# Editing an antibody Fv against Cas2

The target is the CRISPR-associated endoribonuclease Cas2 from Methanohalophilus sp. RSK.

Target sequence: MPSKYIVVAYDIENDRTRLQIADILQYYGLMRIQYSVFAGEVPSNKINELSSLLFGNSLAESDTITIFPLCKECQDKVITSEPLPQEIKHLSL

Starting Fv, numbered sequentially along each chain: VH: EVQLVESGGGLIQPGGSLRLSCAASGFPFRLNWLSWVRQAPGKGLEWVSVITISGSTNYADSVKGRFTISRDNSKNTLYLQMNSLRAEDTAVYYCARDSLDTLEYWGQGTLVTVSS VL: DIQMTQSPSSVSASVGDRVTITCRASQGIKKYLAWYQQKPGKAPKLLIYAAKRLQSGVPSRFSGSGSGTDFTLTISSLQPEDFATYYCQQDYDVDVTTFGPGTKVDIK

Structure prediction before any mutation:
Amino acid sequence: MPSKYIVVAYDIENDRTRLQIADILQYYGLMRIQYSVFAGEVPSNKINELSSLLFGNSLAESDTITIFPLCKECQDKVITSEPLPQEIKHLSL
Amino acid sequence: EVQLVESGGGLIQPGGSLRLSCAASGFPFRLNWLSWVRQAPGKGLEWVSVITISGSTNYADSVKGRFTISRDNSKNTLYLQMNSLRAEDTAVYYCARDSLDTLEYWGQGTLVTVSS
Amino acid sequence: DIQMTQSPSSVSASVGDRVTITCRASQGIKKYLAWYQQKPGKAPKLLIYAAKRLQSGVPSRFSGSGSGTDFTLTISSLQPEDFATYYCQQDYDVDVTTFGPGTKVDIK
């Protein structure tokens, strides 16, 4: 089952919207690594669904969300104070 | 097409109990916050309760301790268990998808009448 | 909880009129206010979110403005299908959302 490692970072003004984004990211099995940054593996066939949920018509003009796909080689080169999450998460279906 | 269909309304005596259901389709149900909103006859909208993706809940003060929101992701169904019903709980009850844009999609409602 | 008020409670207007409805929050909610339209016997319909952003499929004659505590919904040229009740709602509080009491727009 192919998966991709992604990092999602966001800057969202509305606290309620920010909680909803975090809920979505956690459902996909991503782990919080900073206040507004999540990381982890997601099945490749779920990336478009996740993108659609995050980038709907809800973003205010000042809000941003970015998804960074990391290849395995790039993951090994990340410079960080804490290791990136390496757990494979499966969506409950 | 997004659909939300409420059921379980009816006539009940004060102090009684009812469970409302909201059957959902056309969207990834498990990936949305869901709310109940009610409207007494001839009156405005009153938010009742919300359930998050993780299952955390919040309630309006008027229903705390008497109503319980829950969800069953395997059945794409939202529930509202209403206990200790009072006359002032008489209303049409709507379920709504609580999206990033607020209450974007609503069902058609189910009428609960609490009367002797 | 954040209390929402609306004015006027009702307005009589003719097709083609410009209609303005106001909503006030009891404390600052920045721009996190939504507007809904409800016709008799129907569920509410989202018109505007984030004070000024039109929901998909909503005619451009609807517009919203405001921030903080004072908000306005404007219908630039009233159409027959616009006779309804309009509600504002704050979605700023993470725990509790609240609606205004509504403004009924009737045929003059």
């Amino acid at each position: 089952m192919p998966s991709k490692y992604i990092v999602v970072a966001y800057d969202i003004e509305n606290d309620r919207t920010r909680l909803q984004i975090a809920d979505i990211l956690q459902y996909y099995g991503l782990m919080r690594i900073q206040y507004s940054v999540f990381a982890g593996e997601v099945p490749s066939n779920k990336i478009n669904e996740l993108s659609s949920l995050l980038f709907g018509n809800s973003l205010a003009e000042s809000d941003t969300i970015t998804i960074f796909p990391l290849c395995k080689e790039c993951q090994d080169k990340v410079i960080t104070s804490e290791p990136l999450p390496q757990e494979i998460k499966h969506l409950s279906l | 097409e997004v659909q939300l269909v409420e059921s379980g309304g009816g006539l009940i005596q004060p102090g009684g109990s009812l469970r409302l259901s909201c059957a959902a389709s056309g969207f990834p149900f498990r990936l949305n916050w869901l709310s109940w909103v009610r409207q007494a006859p001839g009156k405005g909208l009153e938010w009742v309760s919300v359930i998050t993706i993780s299952g955390s809940t919040n309630y309006a003060d008027s229903v705390k301790g008497r109503f319980t929101i829950s969800r069953d992701n395997s059945k794409n169904t939202l529930y509202l268990q209403m206990n200790s019903l009072r006359a002032e709980d008489t209303a049409v009850y709507y379920c709504a998808r609580d999206s990033l844009d607020t209450l974007e999609y609503w069902g058609q409602g189910t009428l609960v009448t609490v009367s002797s | 909880d954040i209390q929402m008020t609306q004015s006027p409670s009702s307005v009589s207007a003719s097709v083609g009129d410009r209609v303005t409805i106001t909503c006030r929050a009891s404390q600052g909610i920045k721009k996190y206010l939504a507007w809904y339209q409800q016709k008799p016997g129907k569920a509410p319909k989202l018109l505007i979110y984030a004070a000024k952003r039109l929901q998909s499929g909503v005619p451009s004659r609807f517009s919203g403005s405001g921030s903080g505590t004072d908000f306005t919904l404007t219908i630039s040229s009233l159409q027959p299908e616009d006779f309804a009740t309009y509600y504002c709602q704050q979605d700023y509080d993470v725990d509790v959302t609240t609606f205004g009491p509504g403004t009924k727009v009737d045929i003059k």

All structures and outcomes described here are computed predictions, and none is a measurement.

## Round 1

VH I53->G in CDR-H2 is paired with VH D98->E in CDR-H3. The isoleucine lies against target D23, I24 and Y27, while the aspartate forms a salt bridge with target R16 and a backbone hydrogen bond to Q20.

After these edits, the binder is predicted to hold the target more loosely than the starting design does. No reliable bound structure emerges. Removing the isoleucine's hydrophobic surface is a plausible cause, although the edits are not separated.

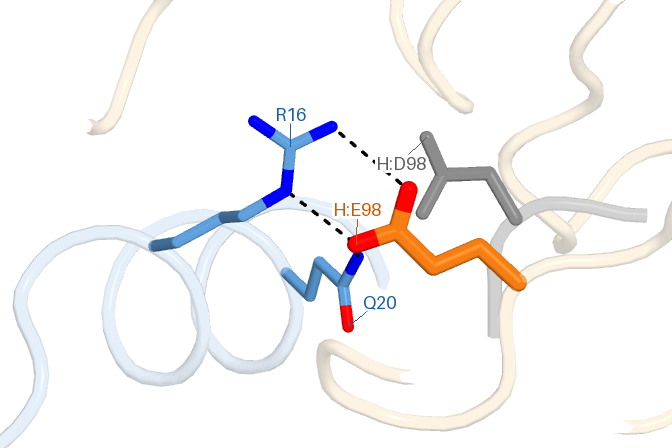
VH D98->E beside target R16 and Q20, with the old side chain gray, the new one orange and target residues blue. The close-ups each come from a single predicted structure, whose polar contacts are dashed; the text goes by what most predictions agree on, which may be fewer bonds.

## Round 2

VL K30->Y replaces a CDR-L1 lysine that forms a salt bridge with target E13. The variant is modelled as a poorer binder than the starting design, and its placement is uncertain. The charge pair may matter in this background, or the bulky ring may fit badly.

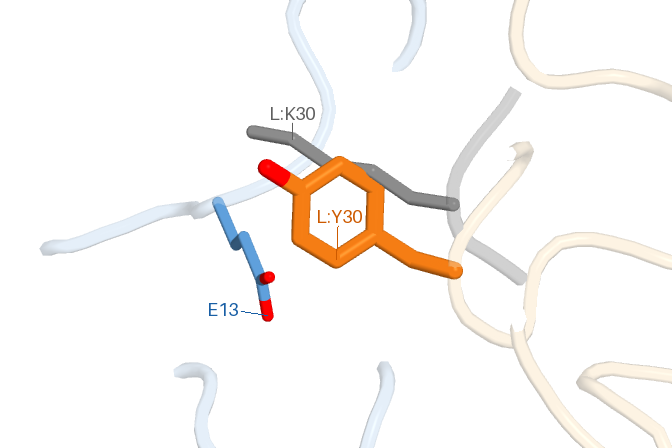
VL K30->Y beside target E13.

## Round 3

VH I53->G and VH D98->G replace the isoleucine on target D23, I24 and Y27 and the aspartate at target R16 and Q20. In this variant, the predicted interaction is weakened, so the starting design stays. No dependable pose is available, but glycine can supply neither the packing nor the salt bridge, and either loss could contribute.

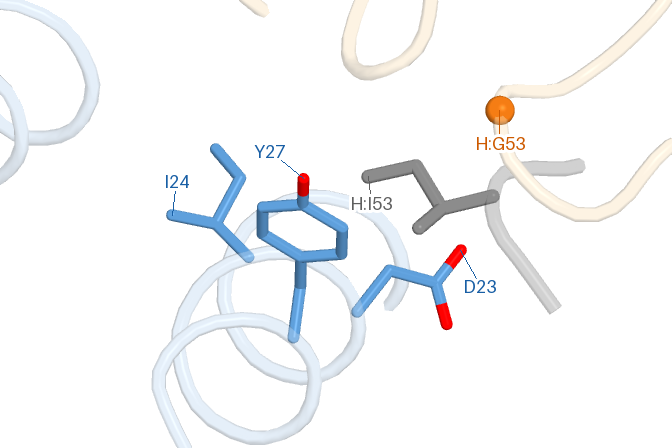
VH I53->G beside target D23, I24 and Y27.

## Round 4

VL D91->L changes a CDR-L3 aspartate that only grazes target N14 and R16. The prediction is a better binder, and the edit is kept.

The leucine's backbone hydrogen-bonds to target N14. VL A50 and VL R53 now meet target A60, and VL R53 bonds to the backbone of target L59, while VH D98 loses its backbone bond to target Q20. Removing a poorly paired charge may let VL settle closer.

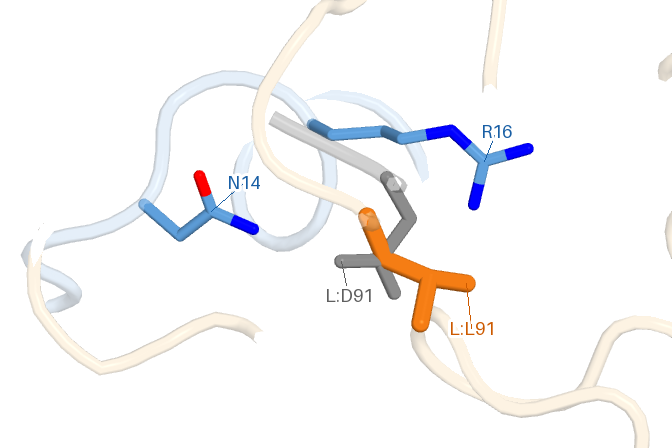
VL D91->L beside target N14 and R16.

## Round 5

VH S99->G and VL V94->A shrink residues in CDR-H3 and CDR-L3. The serine's backbone bonds to target S58, and the valine touches target D15, R16 and L19. After both edits, the binder is expected to grip more tightly than the best design so far, and both carry forward.

The backbones of VH G99 and VH D98 bond to target Q20, and VL A94 still touches target R16. VH L100 reaches target I21, and VH E104 bonds to target N57. Bonds are lost from VH L100 to target Q20, VL K30 to target E13 and VL K31 to target S62. Glycine may help CDR-H3 fit the target helix, though the alanine could also contribute.

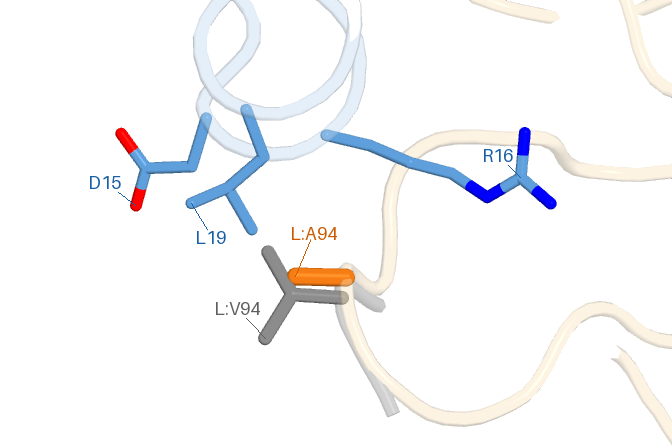
VL V94->A beside target D15, R16 and L19.

## Round 6

VH P28->L and VH N32->Y alter CDR-H1, where the proline skims target E49 and L53 and the asparagine skims target L53. The variant behaves as an improved binder in the prediction, and both edits are retained.

The leucine now rests against target E49 and the tyrosine against target L53. The larger side chains probably fill space along this helix, but their separate contributions are unknown.

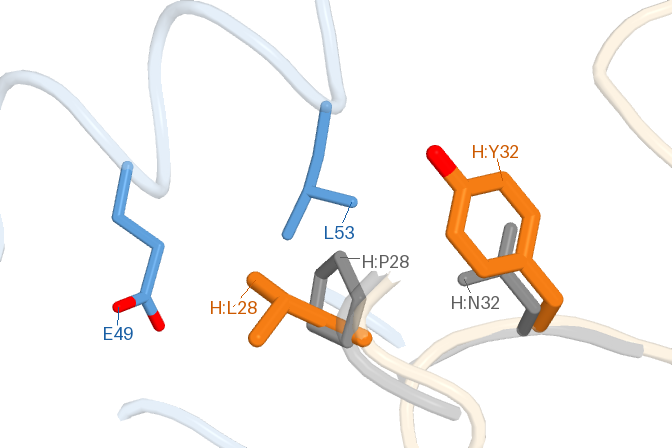
VH P28->L and VH N32->Y beside target E49 and L53.

## Round 7

VH W33->E replaces a CDR-H1 tryptophan that covers target R16, L19 and Q20 and hydrogen-bonds to D23. In this variant, the computed interaction is greatly weakened, and the edit is dropped.

The complex cannot be modelled with confidence. Glutamate lacks the broad indole surface and its hydrogen bond donor, and it would put negative charge near target D23, which together probably explain the loss.

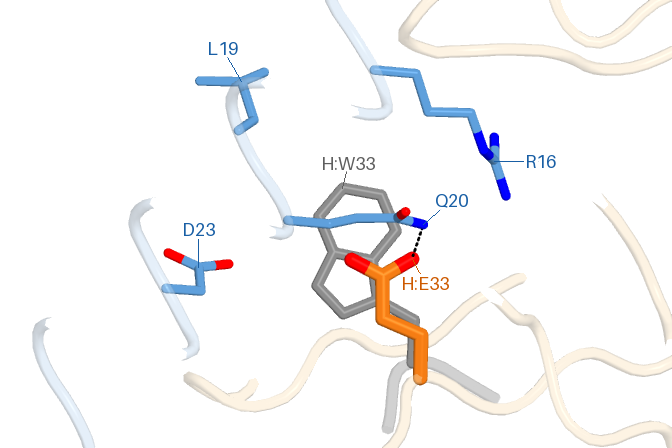
VH W33->E beside target R16, L19, Q20 and D23.

## Round 8

VH D101->E accompanies VL Y32->D. The CDR-H3 aspartate bonds to target N14 and T17, close to the like charge of D63. The CDR-L1 tyrosine contacts target E13, N14 and A60 and bonds to D63 and the N14 backbone. The predicted result is a worse binder, and neither edit is kept.

VH E101 holds target T17 but remains near D63. VL D32 contacts only target N14, while VL K31 loses target E61 and VL Y49 loses its packing against target N57. Trading a ring for a carboxylate beside an acidic patch is a likely cost, although it is not isolated.

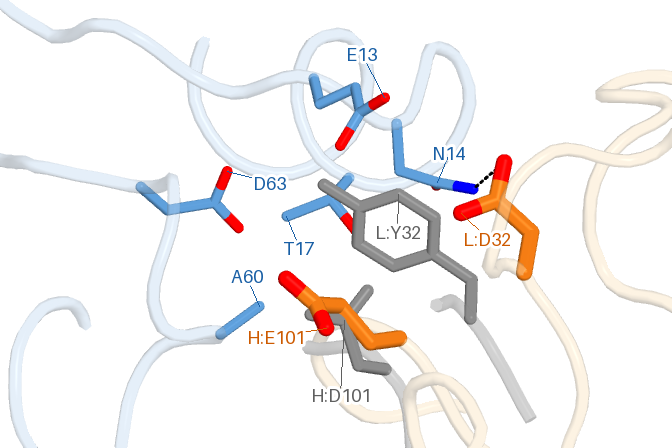
VH D101->E and VL Y32->D beside target E13, N14, T17, A60 and D63.

## Round 9

VH E104->S and VL R53->W replace a CDR-H3 glutamate bonded to target N57 and a CDR-L2 arginine bonded to the target L59 backbone. After these edits, the modelled binder holds on about as tightly as the best design so far, which stays in place.

The serine makes no lasting contact, while the tryptophan keeps the bond to target L59 and leans on S58. VH L100 loses target T17 and I21, and VL K52 loses target E61. Gains and losses may cancel, or these contacts may matter little.

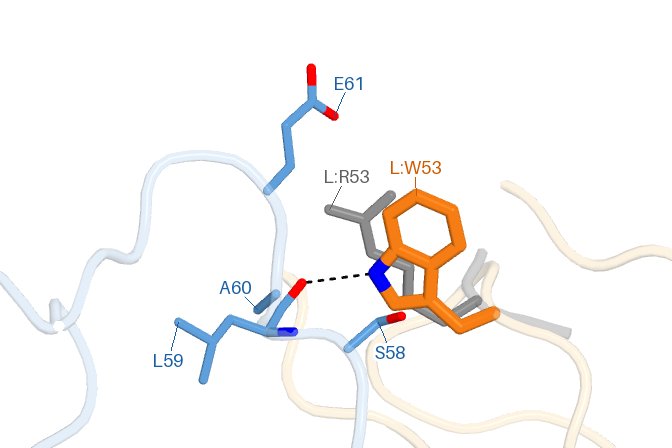
VL R53->W beside target S58, L59, A60 and E61.

## Round 10

VH L28->F and VH I53->Q change the leucine against target E49 and the isoleucine against target D23 and I24. The variant is predicted to be a severely compromised binder and is discarded.

With no trustworthy pose, the cause is uncertain. Polar glutamine may suit target I24 poorly, or phenylalanine may crowd the helix at target E49.

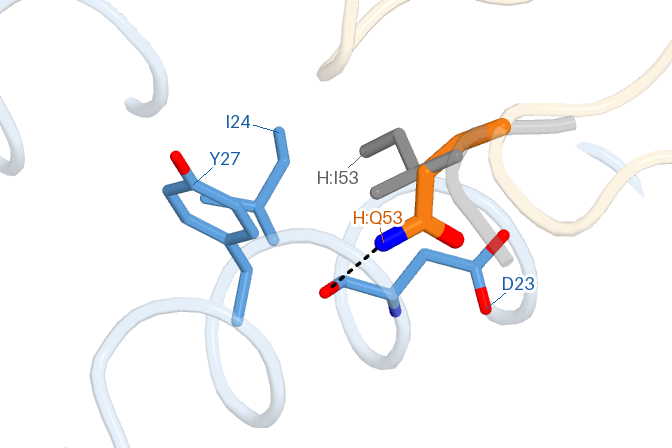
VH I53->Q beside target D23, I24 and Y27.

## Round 11

VH E104->R reverses the charge of the residue bonded to target N57. In this variant, the modelled interaction is weakened, so glutamate stays.

Arginine still bonds to target N57 and also packs against it. However, VH L100 loses its packing against target T17 and Q20, and the backbone bond to Q20 shifts from VH G99 to VH L100. Since serine is tolerated in round 9, arginine's bulk or positive charge may be unsettling CDR-H3.

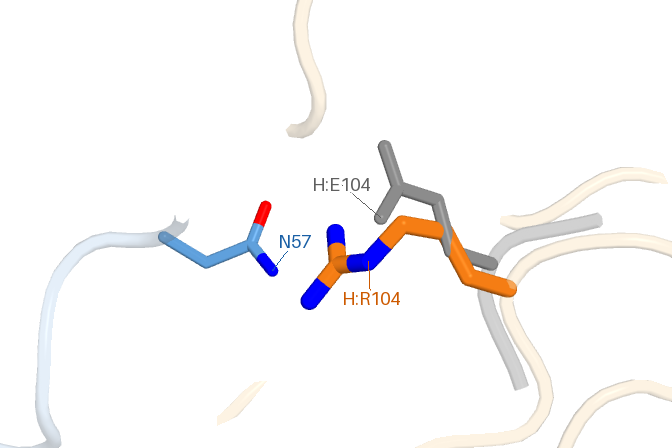
VH E104->R beside target N57.

## Round 12

VL K31->E replaces a CDR-L1 lysine that forms a salt bridge with target E13, touches A60 and E61, and bonds to the E61 backbone. The prediction shows essentially no change in binding, and the edit is not adopted.

Glutamate keeps the contacts with target A60 and E61 and adds hydrogen bonding to S62. This may offset the lost salt bridge, the like charge of target E61 and the loss of VL K52 packing there.

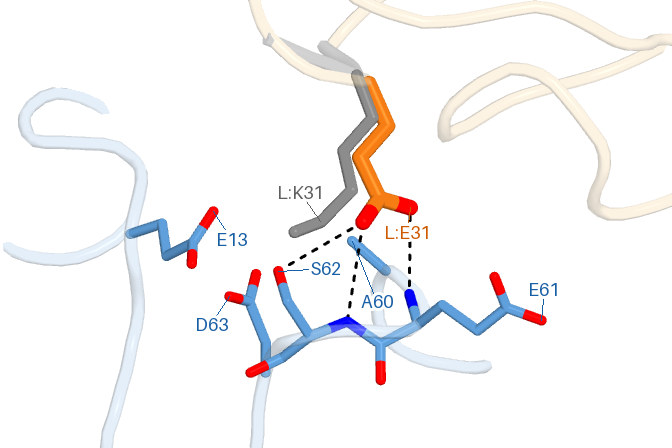
VL K31->E beside target E13, A60, E61, S62 and D63.

## Round 13

VH I53->L is combined with VL Y32->W. The isoleucine touches target D23 and I24, and the tyrosine lies across target E13, N14 and A60, bonding to D63 and the N14 backbone. After these edits, the binder is predicted to hold on far more loosely than the best design so far, and both are dropped.

The leucine keeps its packing, reaches target Y27 and adds a backbone bond to D23. Tryptophan preserves the ring contacts but not the hydrogen bonds. VH D101 also loses its bonds to target N14 and T17, and VH L100 loses target I21. Disruption of this polar network seems the likelier cause, though the leucine cannot be excluded.

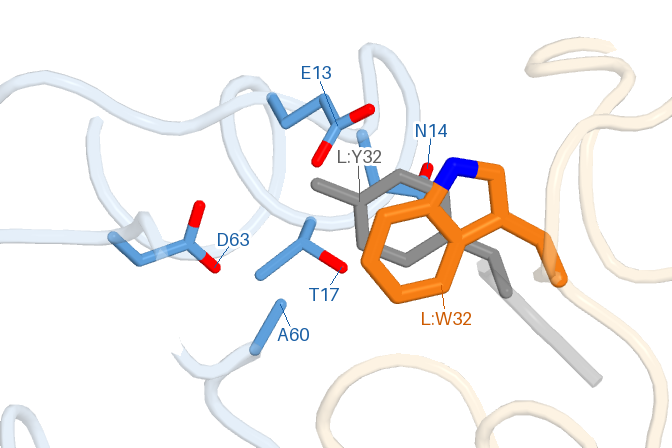
VL Y32->W beside target E13, N14, T17, A60 and D63.

## Round 14

VH R30->P accompanies VH D98->E. The CDR-H1 arginine touches and hydrogen-bonds to target Y27, near the positive charge of K46. The aspartate pairs with target R16 and bonds to Q20. The variant is computed to be an improved binder, and both edits carry forward.

Proline keeps contact with target Y27, and glutamate keeps the salt bridge while lying against target Q20. The backbones of VL D93 and VL A94 now bond to target R16, although the alanine's packing there and the VH D101 bond to target N14 disappear. Less repulsion and a better hold on target R16 may explain the gain. VH D98->E also appears in the weaker variant of round 1, so its own effect remains unclear.

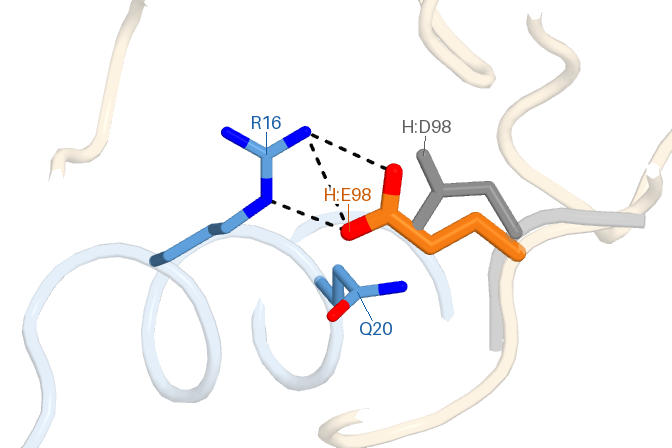
VH D98->E beside target R16 and Q20.

## Round 15

VH L31->V and VL T97->S shorten a CDR-H1 leucine against target Y27, Y28 and L53 and a CDR-L3 threonine that brushes target R16. In this variant, the predicted interaction is preserved, and the best design so far is unchanged.

Valine loses only target Y28, and serine remains marginal. At target R16, VL L91 gains packing while VL A94 loses its backbone bond. A smaller hydrophobic residue appears sufficient at VH position 31.

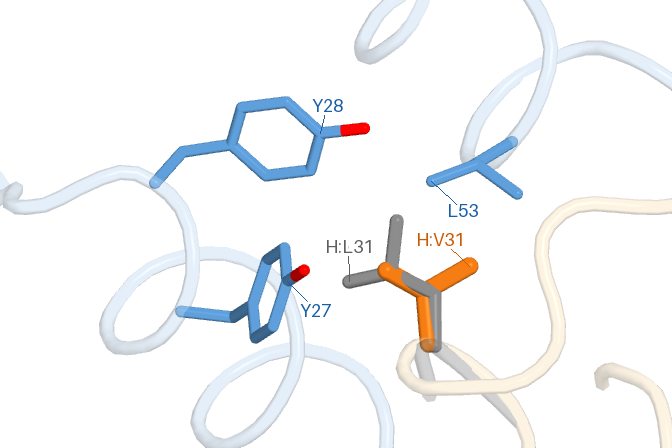
VH L31->V beside target Y27, Y28 and L53.

## Round 16

VH G99->I and VL L91->S replace residues whose backbones bond to target Q20 and N14, respectively. The computed outcome is a worse binder, and neither edit is retained.

Serine keeps the bond to target N14, but isoleucine gives up target Q20 and touches target L53. The VH E98 and VH L100 backbones bond to target Q20 instead, and VH D101 regains target N14 and leaves the vicinity of D63. VH L100 loses packing against target Q20, and VH E104 loses target N57. The branched side chain may distort CDR-H3, though losing the VL leucine could also matter.

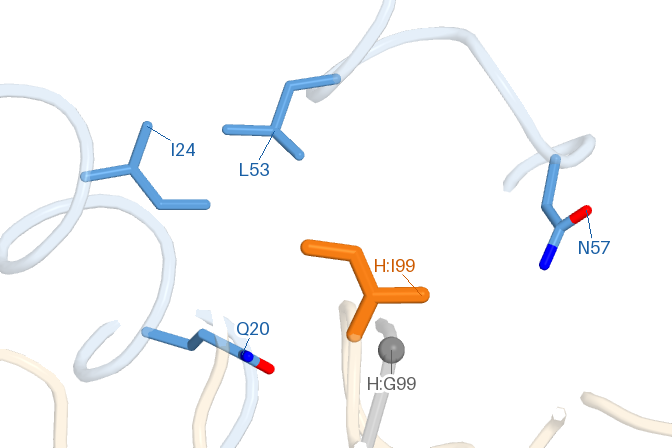
VH G99->I beside target Q20, I24, L53 and N57.

## The final design and what the target favors

The best design overall comes from round 14. It carries VH P28->L, R30->P, N32->Y, D98->E and S99->G, together with VL D91->L and V94->A. It is predicted to bind far better than the starting design, with a confidently modelled interface.

Final sequence: VH: EVQLVESGGGLIQPGGSLRLSCAASGFLFPLYWLSWVRQAPGKGLEWVSVITISGSTNYADSVKGRFTISRDNSKNTLYLQMNSLRAEDTAVYYCAREGLDTLEYWGQGTLVTVSS VL: DIQMTQSPSSVSASVGDRVTITCRASQGIKKYLAWYQQKPGKAPKLLIYAAKRLQSGVPSRFSGSGSGTDFTLTISSLQPEDFATYYCQQLYDADVTTFGPGTKVDIK

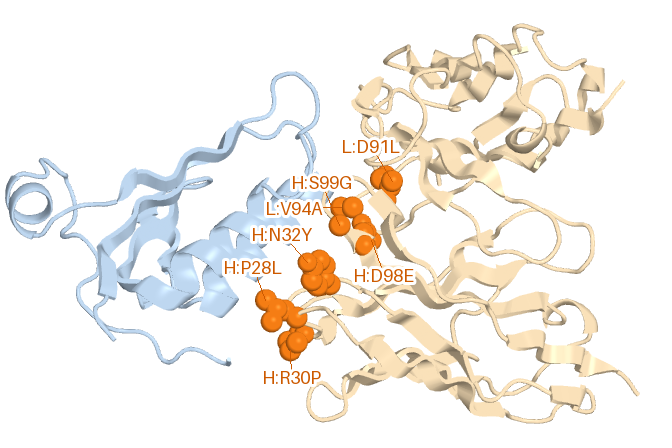
The whole final complex, with the target pale blue, the binder pale orange and side chains that differ from the start as orange spheres.

The predictions favor hydrophobic and aromatic cover for the target's helices. VH W33 spans target R16, L19 and Q20 and bonds to D23, VH I53 meets target D23 and I24, and VH L28, P30, L31 and Y32 cover target Y27, Y28, E49 and L53. In CDR-H3, the favored arrangement is an acid at VH 98 for target R16, glycine at VH 99, and VH L100 along target T17, Q20 and I21. In VL, it is leucine at 91, a small residue at 94 and tyrosine at 32, which combines ring contacts with a hydrogen bond to target D63. Several of these preferences rest on paired edits.

VH 31 and VL 31, 53 and 97 tolerate the substitutions tried, as VH 104 tolerates serine. Single edits argue against glutamate at VH 33, arginine at VH 104 and, in the starting background, tyrosine at VL 30. Less directly, the predictions disfavor replacing VH I53 or VL Y32 or adding bulk at VH 99.